# Designing a nanobody against a mussel SGNH hydrolase-type protein

The target was an SGNH hydrolase-type esterase domain-containing protein from Mytilus coruscus, possibly a single domain of it: MGLKDLESTIRKLLKYEKPPKYVVLHIAGNDLGETKVGYLRNEIKATLEKVHSYLPNSSIVWSQILPRTHWRYSESHDCMMTSRLRINSAIASFVLQHEGHYIKYPDILPNSTFLKEYGVHLTDLGNDIFLNNLQGALEMFICSGSSTYPDNFGSMHIS

The binder began as this 118-residue nanobody: QVQLVEYGGGSVQAGGYLRLSCVASGSIFNAPVMGWYRQAPGKERELVASITRSGSTNYADSVKGRFTISRDNAKNTVYLQMNSLKPEDTAVYYCAAHPGFNPNRRYWGQGTQVTVSS

A model of the two together, with the target as the first chain:
């Protein structure tokens, strides 16, 4: 899906629905390796800004690219996992610098417990964890105004 | 201190044109999105046009093809060229800066009146 497809989709939804309070962007996983990391990073940043220009009353949330065991444009899993981390880190820094929000999924690991046999799509358990993190993140952002989910490591214990 | 100042408002006959300018302090001009809004009496303030710092633009349907937003980074200025003006375009026009992806941190200029008469 290209940038024009995203624009068209947003315009269609805005004809019939009120803008959401939060827009979660979970994109670019299929684009990793197609272009150099620097180009993809800049395209994602521009996409986030463009979405904000269409939806100025919505808060922007970056949902990190998930780990995979299979990648569309490369068979070097270590290189692709490194590229994933570099993109996620760069976009997280960019979004947080601009008062956006960032969702991480630390419990989704690149193995058969969480990924189906083709290494891209989540298992039922993987999907449950993904959706639970998404729900928890939005609840936290709404209630506390925090920027990142899960929040800082200083809240690891709960009595 | 954040400061946005609008220039170029005035009265014009239908079919005419005006060019609005918004001069921003240096720190606010680097906002991800800058935009023009308008508010007619008794109505809510509405987005007219927005521009990202990379130059991508967005327009309300009611002004597409007639209005053009642009930016001059050397002058810290955002423009709204308004052509083929209609009486329905009569409003106070506000420049806005969106320094972040959080809508609660939006900054506004003082507004400039645009009046389009038949």
């Amino acid at each position: 899906m290209g940038l024009k497809d995203l624009e068209s989709t947003i315009r269609k939804l805005l004809k019939y629905e009120k803008p959401p309070k939060y827009v979660v962007l979970h994109i670019a996983g299929n684009d990793l390796g197609e272009t150099k990391v620097g180009y993809l990073r800049n395209e994602i940043k521009a996409t986030l800004e463009k979405v904000h220009s269409y939806l100025p009353n919505s808060s922007i949330v970056w949902s990190q690219i998930l780990p995979r065991t299979h990648w569309r444009y490369s068979e070097s899993h270590d290189c692709m996992m490194t590229s994933r981390l570099r993109i996620n880190s760069a976009i997280a820094s960019f979004v947080l610098q601009h008062e956006g929000h960032y969702i991480k999924y630390p419990d989704i690991l690149p193995n058969s417990t969480f990924l189906k046999e083709y290494g891209v799509h989540l298992t039922d358990l993987g999907n449950d964890i993904f959706l639970n993190n998404l729900q928890g993140a939005l609840e936290m952002f709404i209630c506390s105004g925090s920027s990142t989910y899960p929040d800082n490591f200083g809240s690891m214990h709960i009595s | 201190q954040v400061q946005l100042v609008e220039y170029g408002g005035g009265s014009v006959q239908a079919g005419g044109y005006l060019r609005l300018s918004c001069v921003a302090s240096g720190s606010i001009f680097n906002a991800p999105v800058m935009g023009w809004y308008r508010q007619a009496p008794g109505k809510e303030r509405e987005l007219v046009a927005s521009i990202t710092r990379s130059g991508s633009t967005n327009y309300a349907d009611s002004v597409k093809g007639r209005f053009t937003i642009s930016r001059d980074n050397a002058k810290n200025t955002v423009y709204l060229q308004m052509n083929s003006l209609k009486p329905e375009d009569t409003a106070v026009y506000y420049c806005a800066a969106h320094p972040g992806f959080n809508p609660n941190r939006r900054y506004w200029g003082q507004g400039t009146q645009v009046t389009v008469s038949s």

The site combined two helical stretches of the target, L48 to Y54 and F94 to V95, with a loop and strand from P56 to I60 and a loop from H98 to G100. Numbering is sequential along each chain, with no antibody scheme. All structures and binding effects here were computed, so however plausible, they remain unmeasured predictions. Each round changed the best design so far, called the parent sequence.

## Round 1: N102T/R105S

Both changes lay in the binder's third binding loop, CDR3. N102 only grazed the target, while R105 formed a salt bridge with target E99. Predicted affinity rose, and both changes were kept.

T102 hydrogen-bonded to target S59 and rested against E99, and S105 held E99 by a hydrogen bond. Short hydroxyl side chains may have suited this polar edge well enough to offset the lost salt bridge.

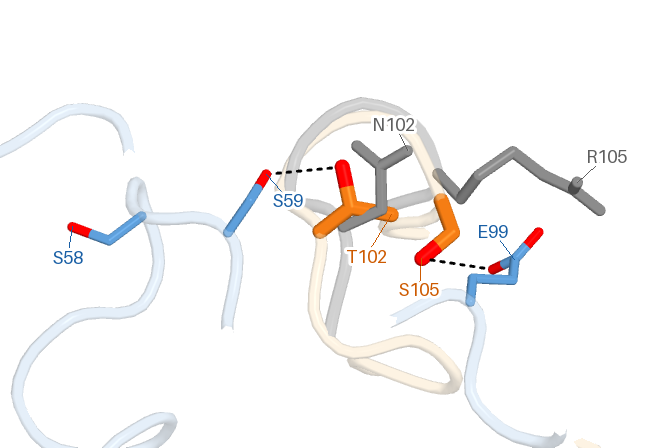
N102T/R105S beside target S58, S59 and E99, with old side chains gray, new ones orange and target residues blue. Throughout, dashed lines are the polar contacts of just the one model drawn; a bond that most other predictions lack is treated as absent in the text.

## Round 2: F101Y/S105G

In CDR3, F101 nestled among target L48, E49, H52, I60, F94, V95 and H98, with backbone hydrogen bonds to I60 and H98. Binder S105 bonded to target E99. The pair was predicted to weaken binding greatly.

No reliable bound structure emerged. Tyrosine may have pushed a hydroxyl into a snug, largely nonpolar pocket, though glycine also removed a hydrogen-bonding group.

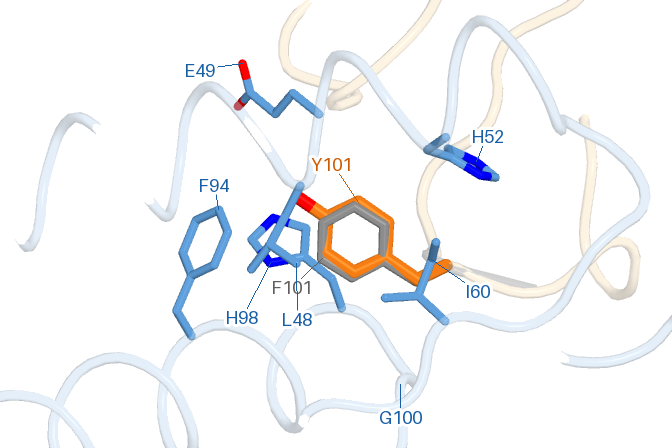
F101Y among target L48, E49, H52, I60, F94 and H98.

## Round 3: R53Y/P103F

R53 in CDR2 made a salt bridge with target E49 and a hydrogen bond to target H98, while P103 in CDR3 lay against target N57. The variant was inferior by the score.

Y53 scarcely reached E49, although binder S54 now bonded to it. F103 spread over target Y22, N57 and S59, but two hydrogen bonds to the backbone of target S53 disappeared. The added ring contacts apparently did not repay the polar losses.

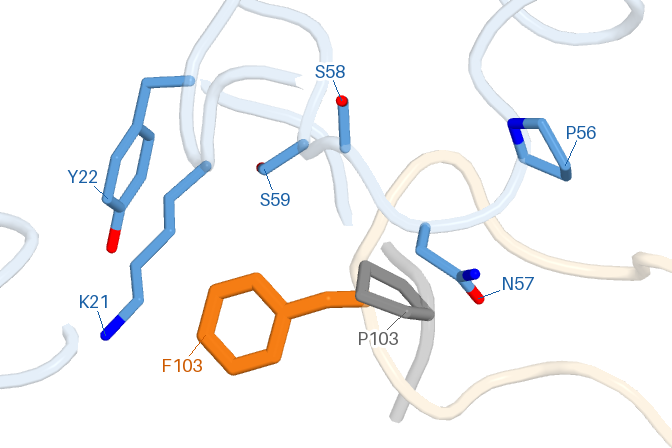
P103F near target Y22, N57, S58 and S59.

## Round 4: G100L/P103W

The backbone of binder G100 hydrogen-bonded to target H52, and P103 touched target N57. With both enlarged, predicted affinity fell sharply.

The complex could not be modelled with confidence. Glycine permits unusual backbone angles and proline restricts them, so replacing both may have distorted the turn presenting binder F101.

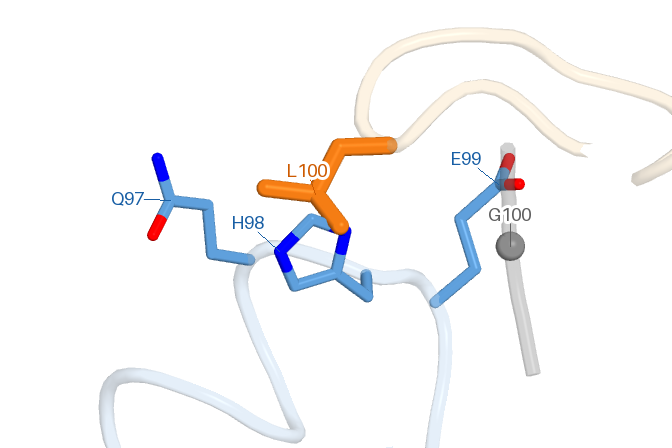
G100L, overlaid on the parent's pose, near target Q97, H98 and E99.

## Round 5: T102I/R106K

Within CDR3, T102 hydrogen-bonded to target S59 and R106 to target N57. This variant was expected to be a much weaker binder.

Its placement on the target was uncertain. Isoleucine keeps threonine's branching but lacks its hydroxyl, a plausible cost beside target S59 and E99, although the lysine's effect could not be separated.

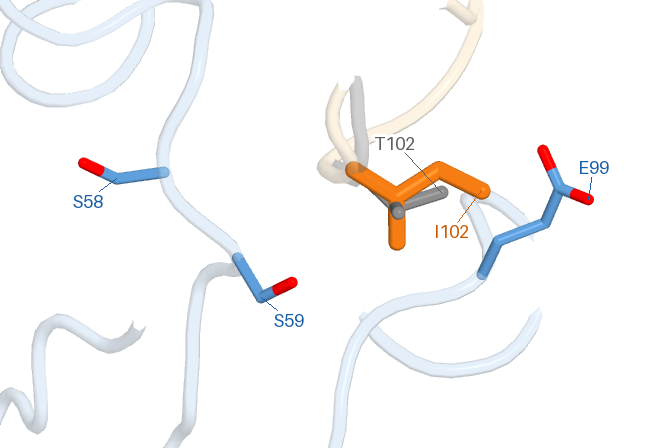
T102I beside target S58, S59 and E99.

## Round 6: P99S/P103L

Two CDR3 prolines were replaced: P99, whose backbone bonded to target H98, and P103, which leaned on target N57. Predicted affinity was far lower.

L103 still met N57, but S99 hardly touched target H98. Binder F101 lost contact with target V95, and T102 its bond to target S59. Removing both prolines probably loosened the loop.

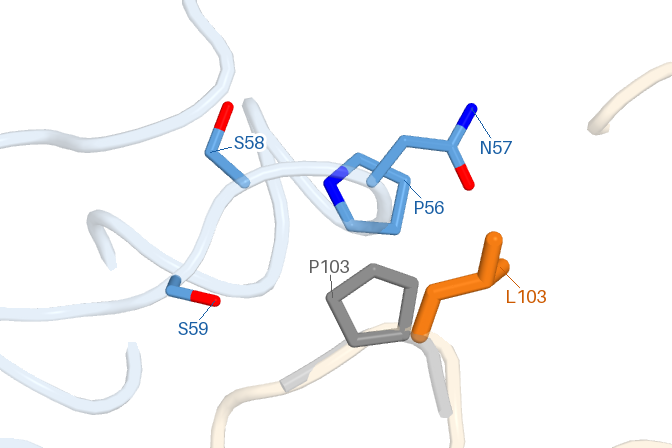
P103L beside target P56, N57, S58 and S59.

## Round 7: T52R/T102F

T52 in CDR2 sat against target E49, and T102 in CDR3 engaged target S59 and E99. By the score, the result was far inferior.

No trustworthy pose was available to explain it. Arginine near a glutamate could add attraction, but either large side chain may have overfilled a space that suited threonine.

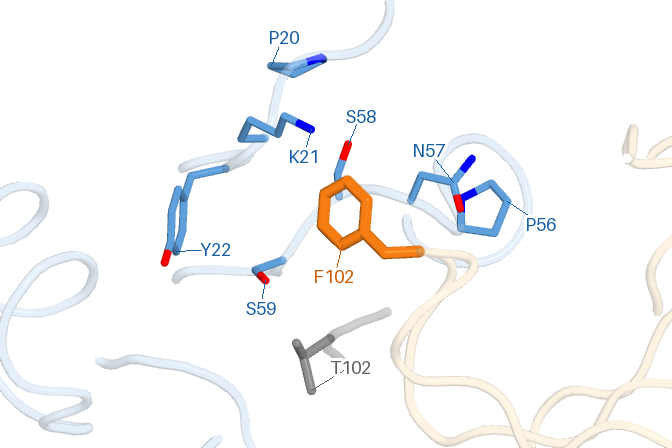
T102F, overlaid on the parent's pose, near target Y22, N57, S58 and S59.

## Round 8: V33T/F101V

V33 in CDR1 contacted target H52 and S53, while binder F101 filled the pocket between the helices. These changes were predicted to weaken binding severely.

The binding geometry was left unresolved. Valine is nonpolar but much shorter than phenylalanine, so it likely left the pocket partly empty. The added polarity at binder position 33 could also have contributed.

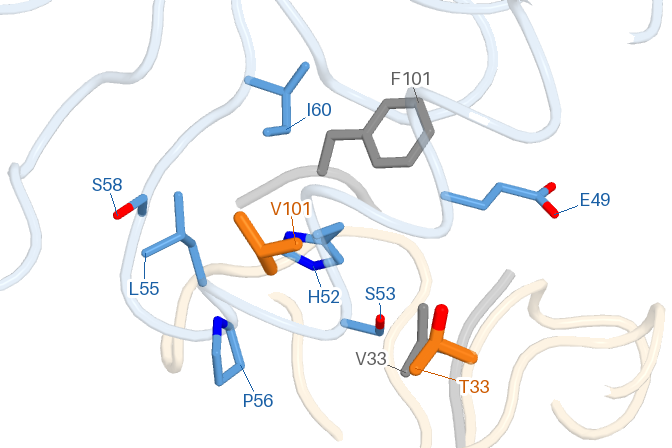
V33T/F101V, overlaid on the parent's pose, near target E49, H52, S53 and I60.

## Round 9: V33I/R53D

Binder V33 lay against target H52 and S53, and binder R53 paired with target E49. Predicted affinity fell steeply.

No dependable arrangement of the chains was found. Aspartate would put a negative charge near E49, making repulsion a reasonable guess, and isoleucine may have crowded the helix.

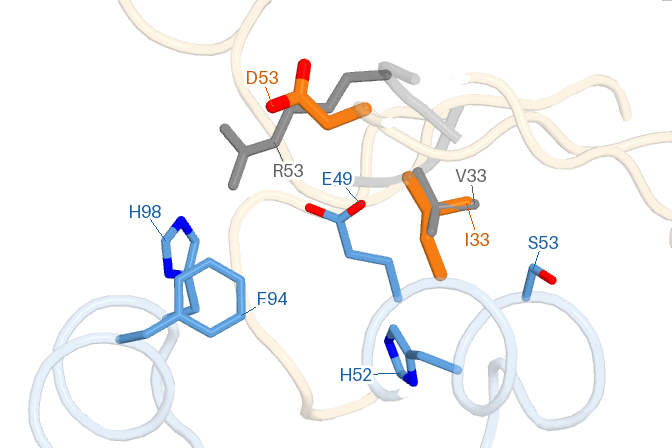
V33I/R53D near target E49, H52, S53 and H98.

## Round 10: P32L/R53S/P99V

One change fell in each CDR. P32 and R53 both contacted target E49 and H98, and the backbone of P99 bonded to that same histidine. The combination was predicted to strengthen binding and became the parent sequence.

L32 kept proline's partners and also reached target F94. Binder S53 hydrogen-bonded to E49, while V99 only brushed target H98, and a few contacts lapsed, including the bond from T102 to target S59. Leucine covering the pocket's nonpolar rim may have outweighed these losses, but no change was tested alone.

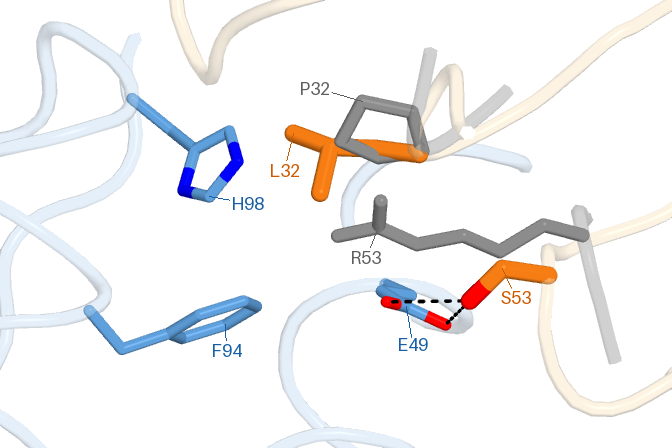
P32L/R53S beside target E49, F94 and H98.

## Round 11: S53K/R106F

Binder S53 and R106 made hydrogen bonds to target E49 and N57, respectively. The new design was expected to be a weaker binder.

Despite its charge, K53 made only glancing contact with E49, and F106 merely skimmed target P56. Two hydrogen bonds had apparently been traded for little, even with binder S54 picking up E49.

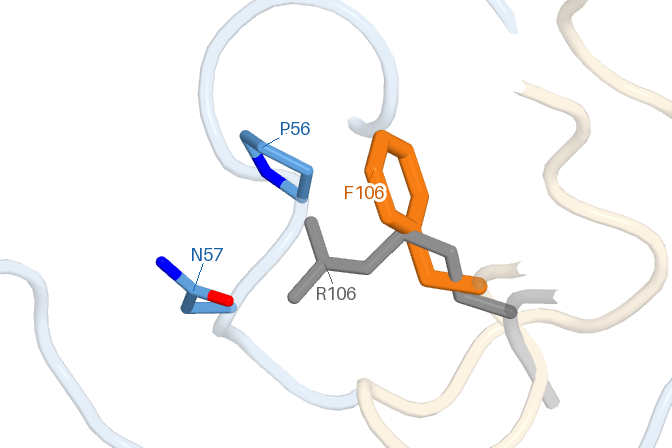
R106F near target P56 and N57.

## Round 12: N104S/R106G

In CDR3, N104 had no lasting target contact, whereas R106 bonded to target N57. The variant was superior by the score, and both changes were carried forward.

Neither new residue held the target steadily, and binder S53 lost its bond to E49. However, framework Y37 now bonded to the backbone of target S53, and framework L47 met target S53 and Y54. The benefit was probably indirect, with a slimmer loop letting the framework settle against the helix.

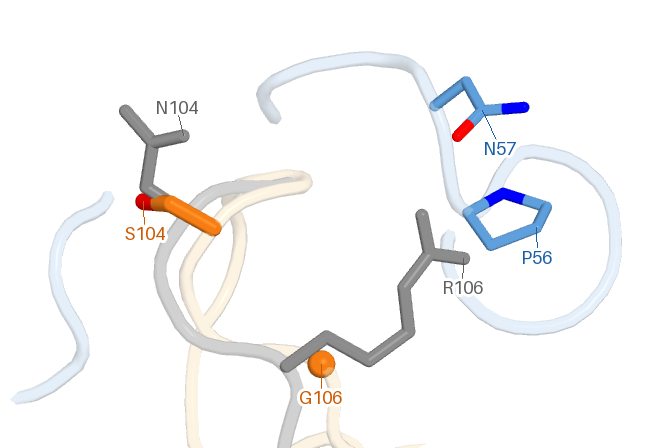
N104S/R106G near target P56 and N57.

## Round 13: N58L/T102R/G106E

N58 in CDR2 touched target K50 and hydrogen-bonded to Y54. Binder T102 bonded to target E99, and G106 had no regular partner. Predicted affinity was lower.

R102 bonded to target H101 and the E99 backbone, while E106 barely reached target N57. L58 touched Y54 without a hydrogen bond, and the framework contacts gained in round 12 vanished. Their loss may have outweighed new CDR2 bonds to target E49 and K50.

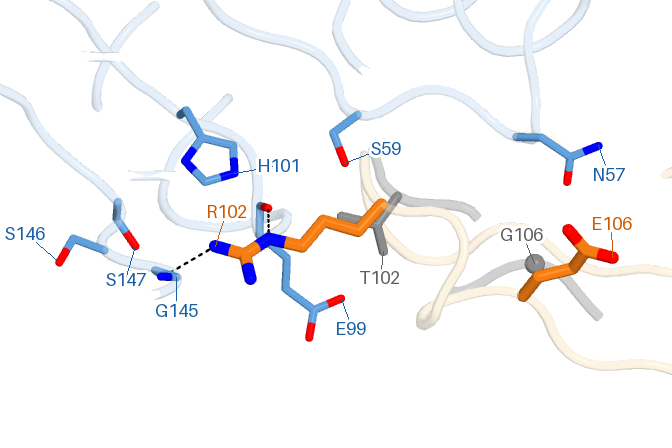
T102R/G106E near target N57, S59, E99 and H101.

## Round 14: T102I/P103M/S105K

Along CDR3, T102 bonded to target E99, P103 rested on target N57 and S58, and S105 lightly touched E99. Predicted affinity fell a long way.

The modelled complex was too uncertain to read. As in round 5, isoleucine removed a hydroxyl at position 102, and losing the proline may also have unsettled the loop.

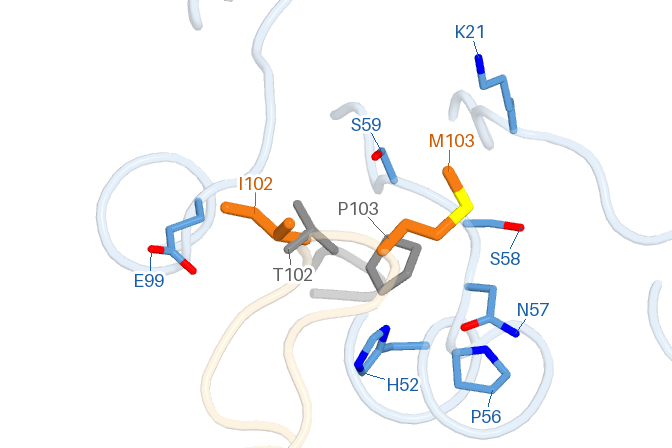
T102I/P103M near target N57, S58, S59 and E99.

## Round 15: L32H/T102Q

Binder L32 covered target E49, F94 and H98, and T102 bonded to target E99. The outcome was far inferior by the score.

H32 retained only target H98, and neighbouring V33 lost target S53. Q102 still engaged E99, bonding to its backbone. Uncovering the pocket's rim seemed the likelier cost, though the glutamine may have shared in it.

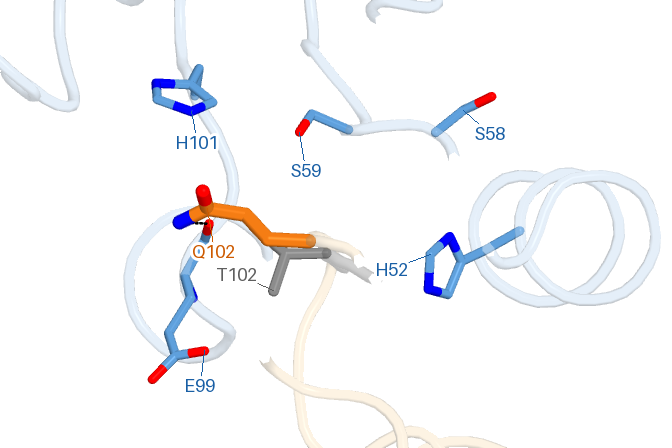
T102Q beside target S58, S59, E99 and H101.

## Round 16: L32Y/T52N/F101T

Binder L32 lined the pocket's rim, T52 touched target E49, and F101 occupied the pocket itself. A far weaker binder was expected from this trio.

It could not be placed convincingly on the target. Small, polar threonine would be a poor substitute for a buried phenyl ring, although the other changes clouded the attribution.

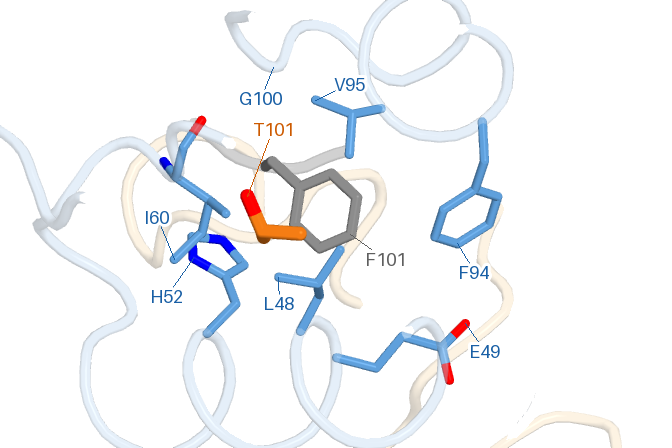
F101T, overlaid on the parent's pose, among target L48, H52, I60, F94 and V95.

## Round 17: L32P/V99P

These changes restored two starting prolines. Binder L32 contacted target E49, F94 and H98, while V99 scarcely met that histidine. Predicted affinity was much lower.

P99 regained its backbone bond to target H98, but P32 reached neither E49 nor F94, and binder S50 lost its bond to target S53. The two positions mattered as a pair, with the contacts suggesting leucine as the larger contributor.

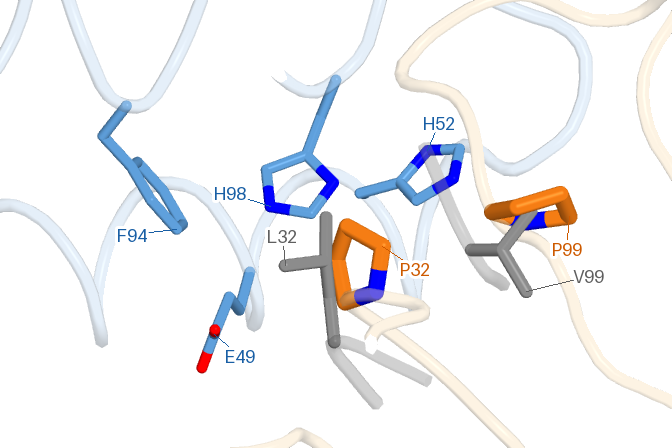
L32P/V99P near target E49, H52, F94 and H98.

## The resulting design

The best design came from round 12 and carried P32L/R53S/P99V/N102T/N104S/R105S/R106G. Its interface was modelled confidently, and its predicted affinity was far higher than at the start.

Its sequence was: QVQLVEYGGGSVQAGGYLRLSCVASGSIFNALVMGWYRQAPGKERELVASITSSGSTNYADSVKGRFTISRDNAKNTVYLQMNSLKPEDTAVYYCAAHVGFTPSSGYWGQGTQVTVSS

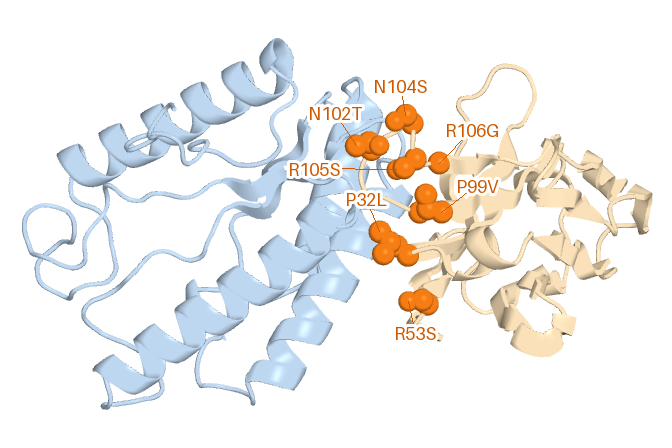
The final complex, with the target pale blue, the binder pale orange and side chains that differ from the start as orange spheres.

## What this target wants from a binder

The predictions favored a nonpolar core: phenylalanine at binder position 101, in the pocket lined by target L48, I60, F94 and V95, and leucine at binder position 32 on its rim. Around that core they favored compact binder residues, with T52 against target E49 and T102 bonding to target E99. They also favored keeping G100 and P103 in CDR3. Small residues at binder positions 104 and 106 accompanied a broader interface, in which Y37 and L47 joined N58 on target S53 and Y54.

The predictions argued against replacing binder F101, adding bulk at positions 100, 102 or 103, and putting an acid at position 53, near target E49. Salt bridges to target E49 and E99 were dispensable. Because changes always came in groups, each single-position preference remains an inference.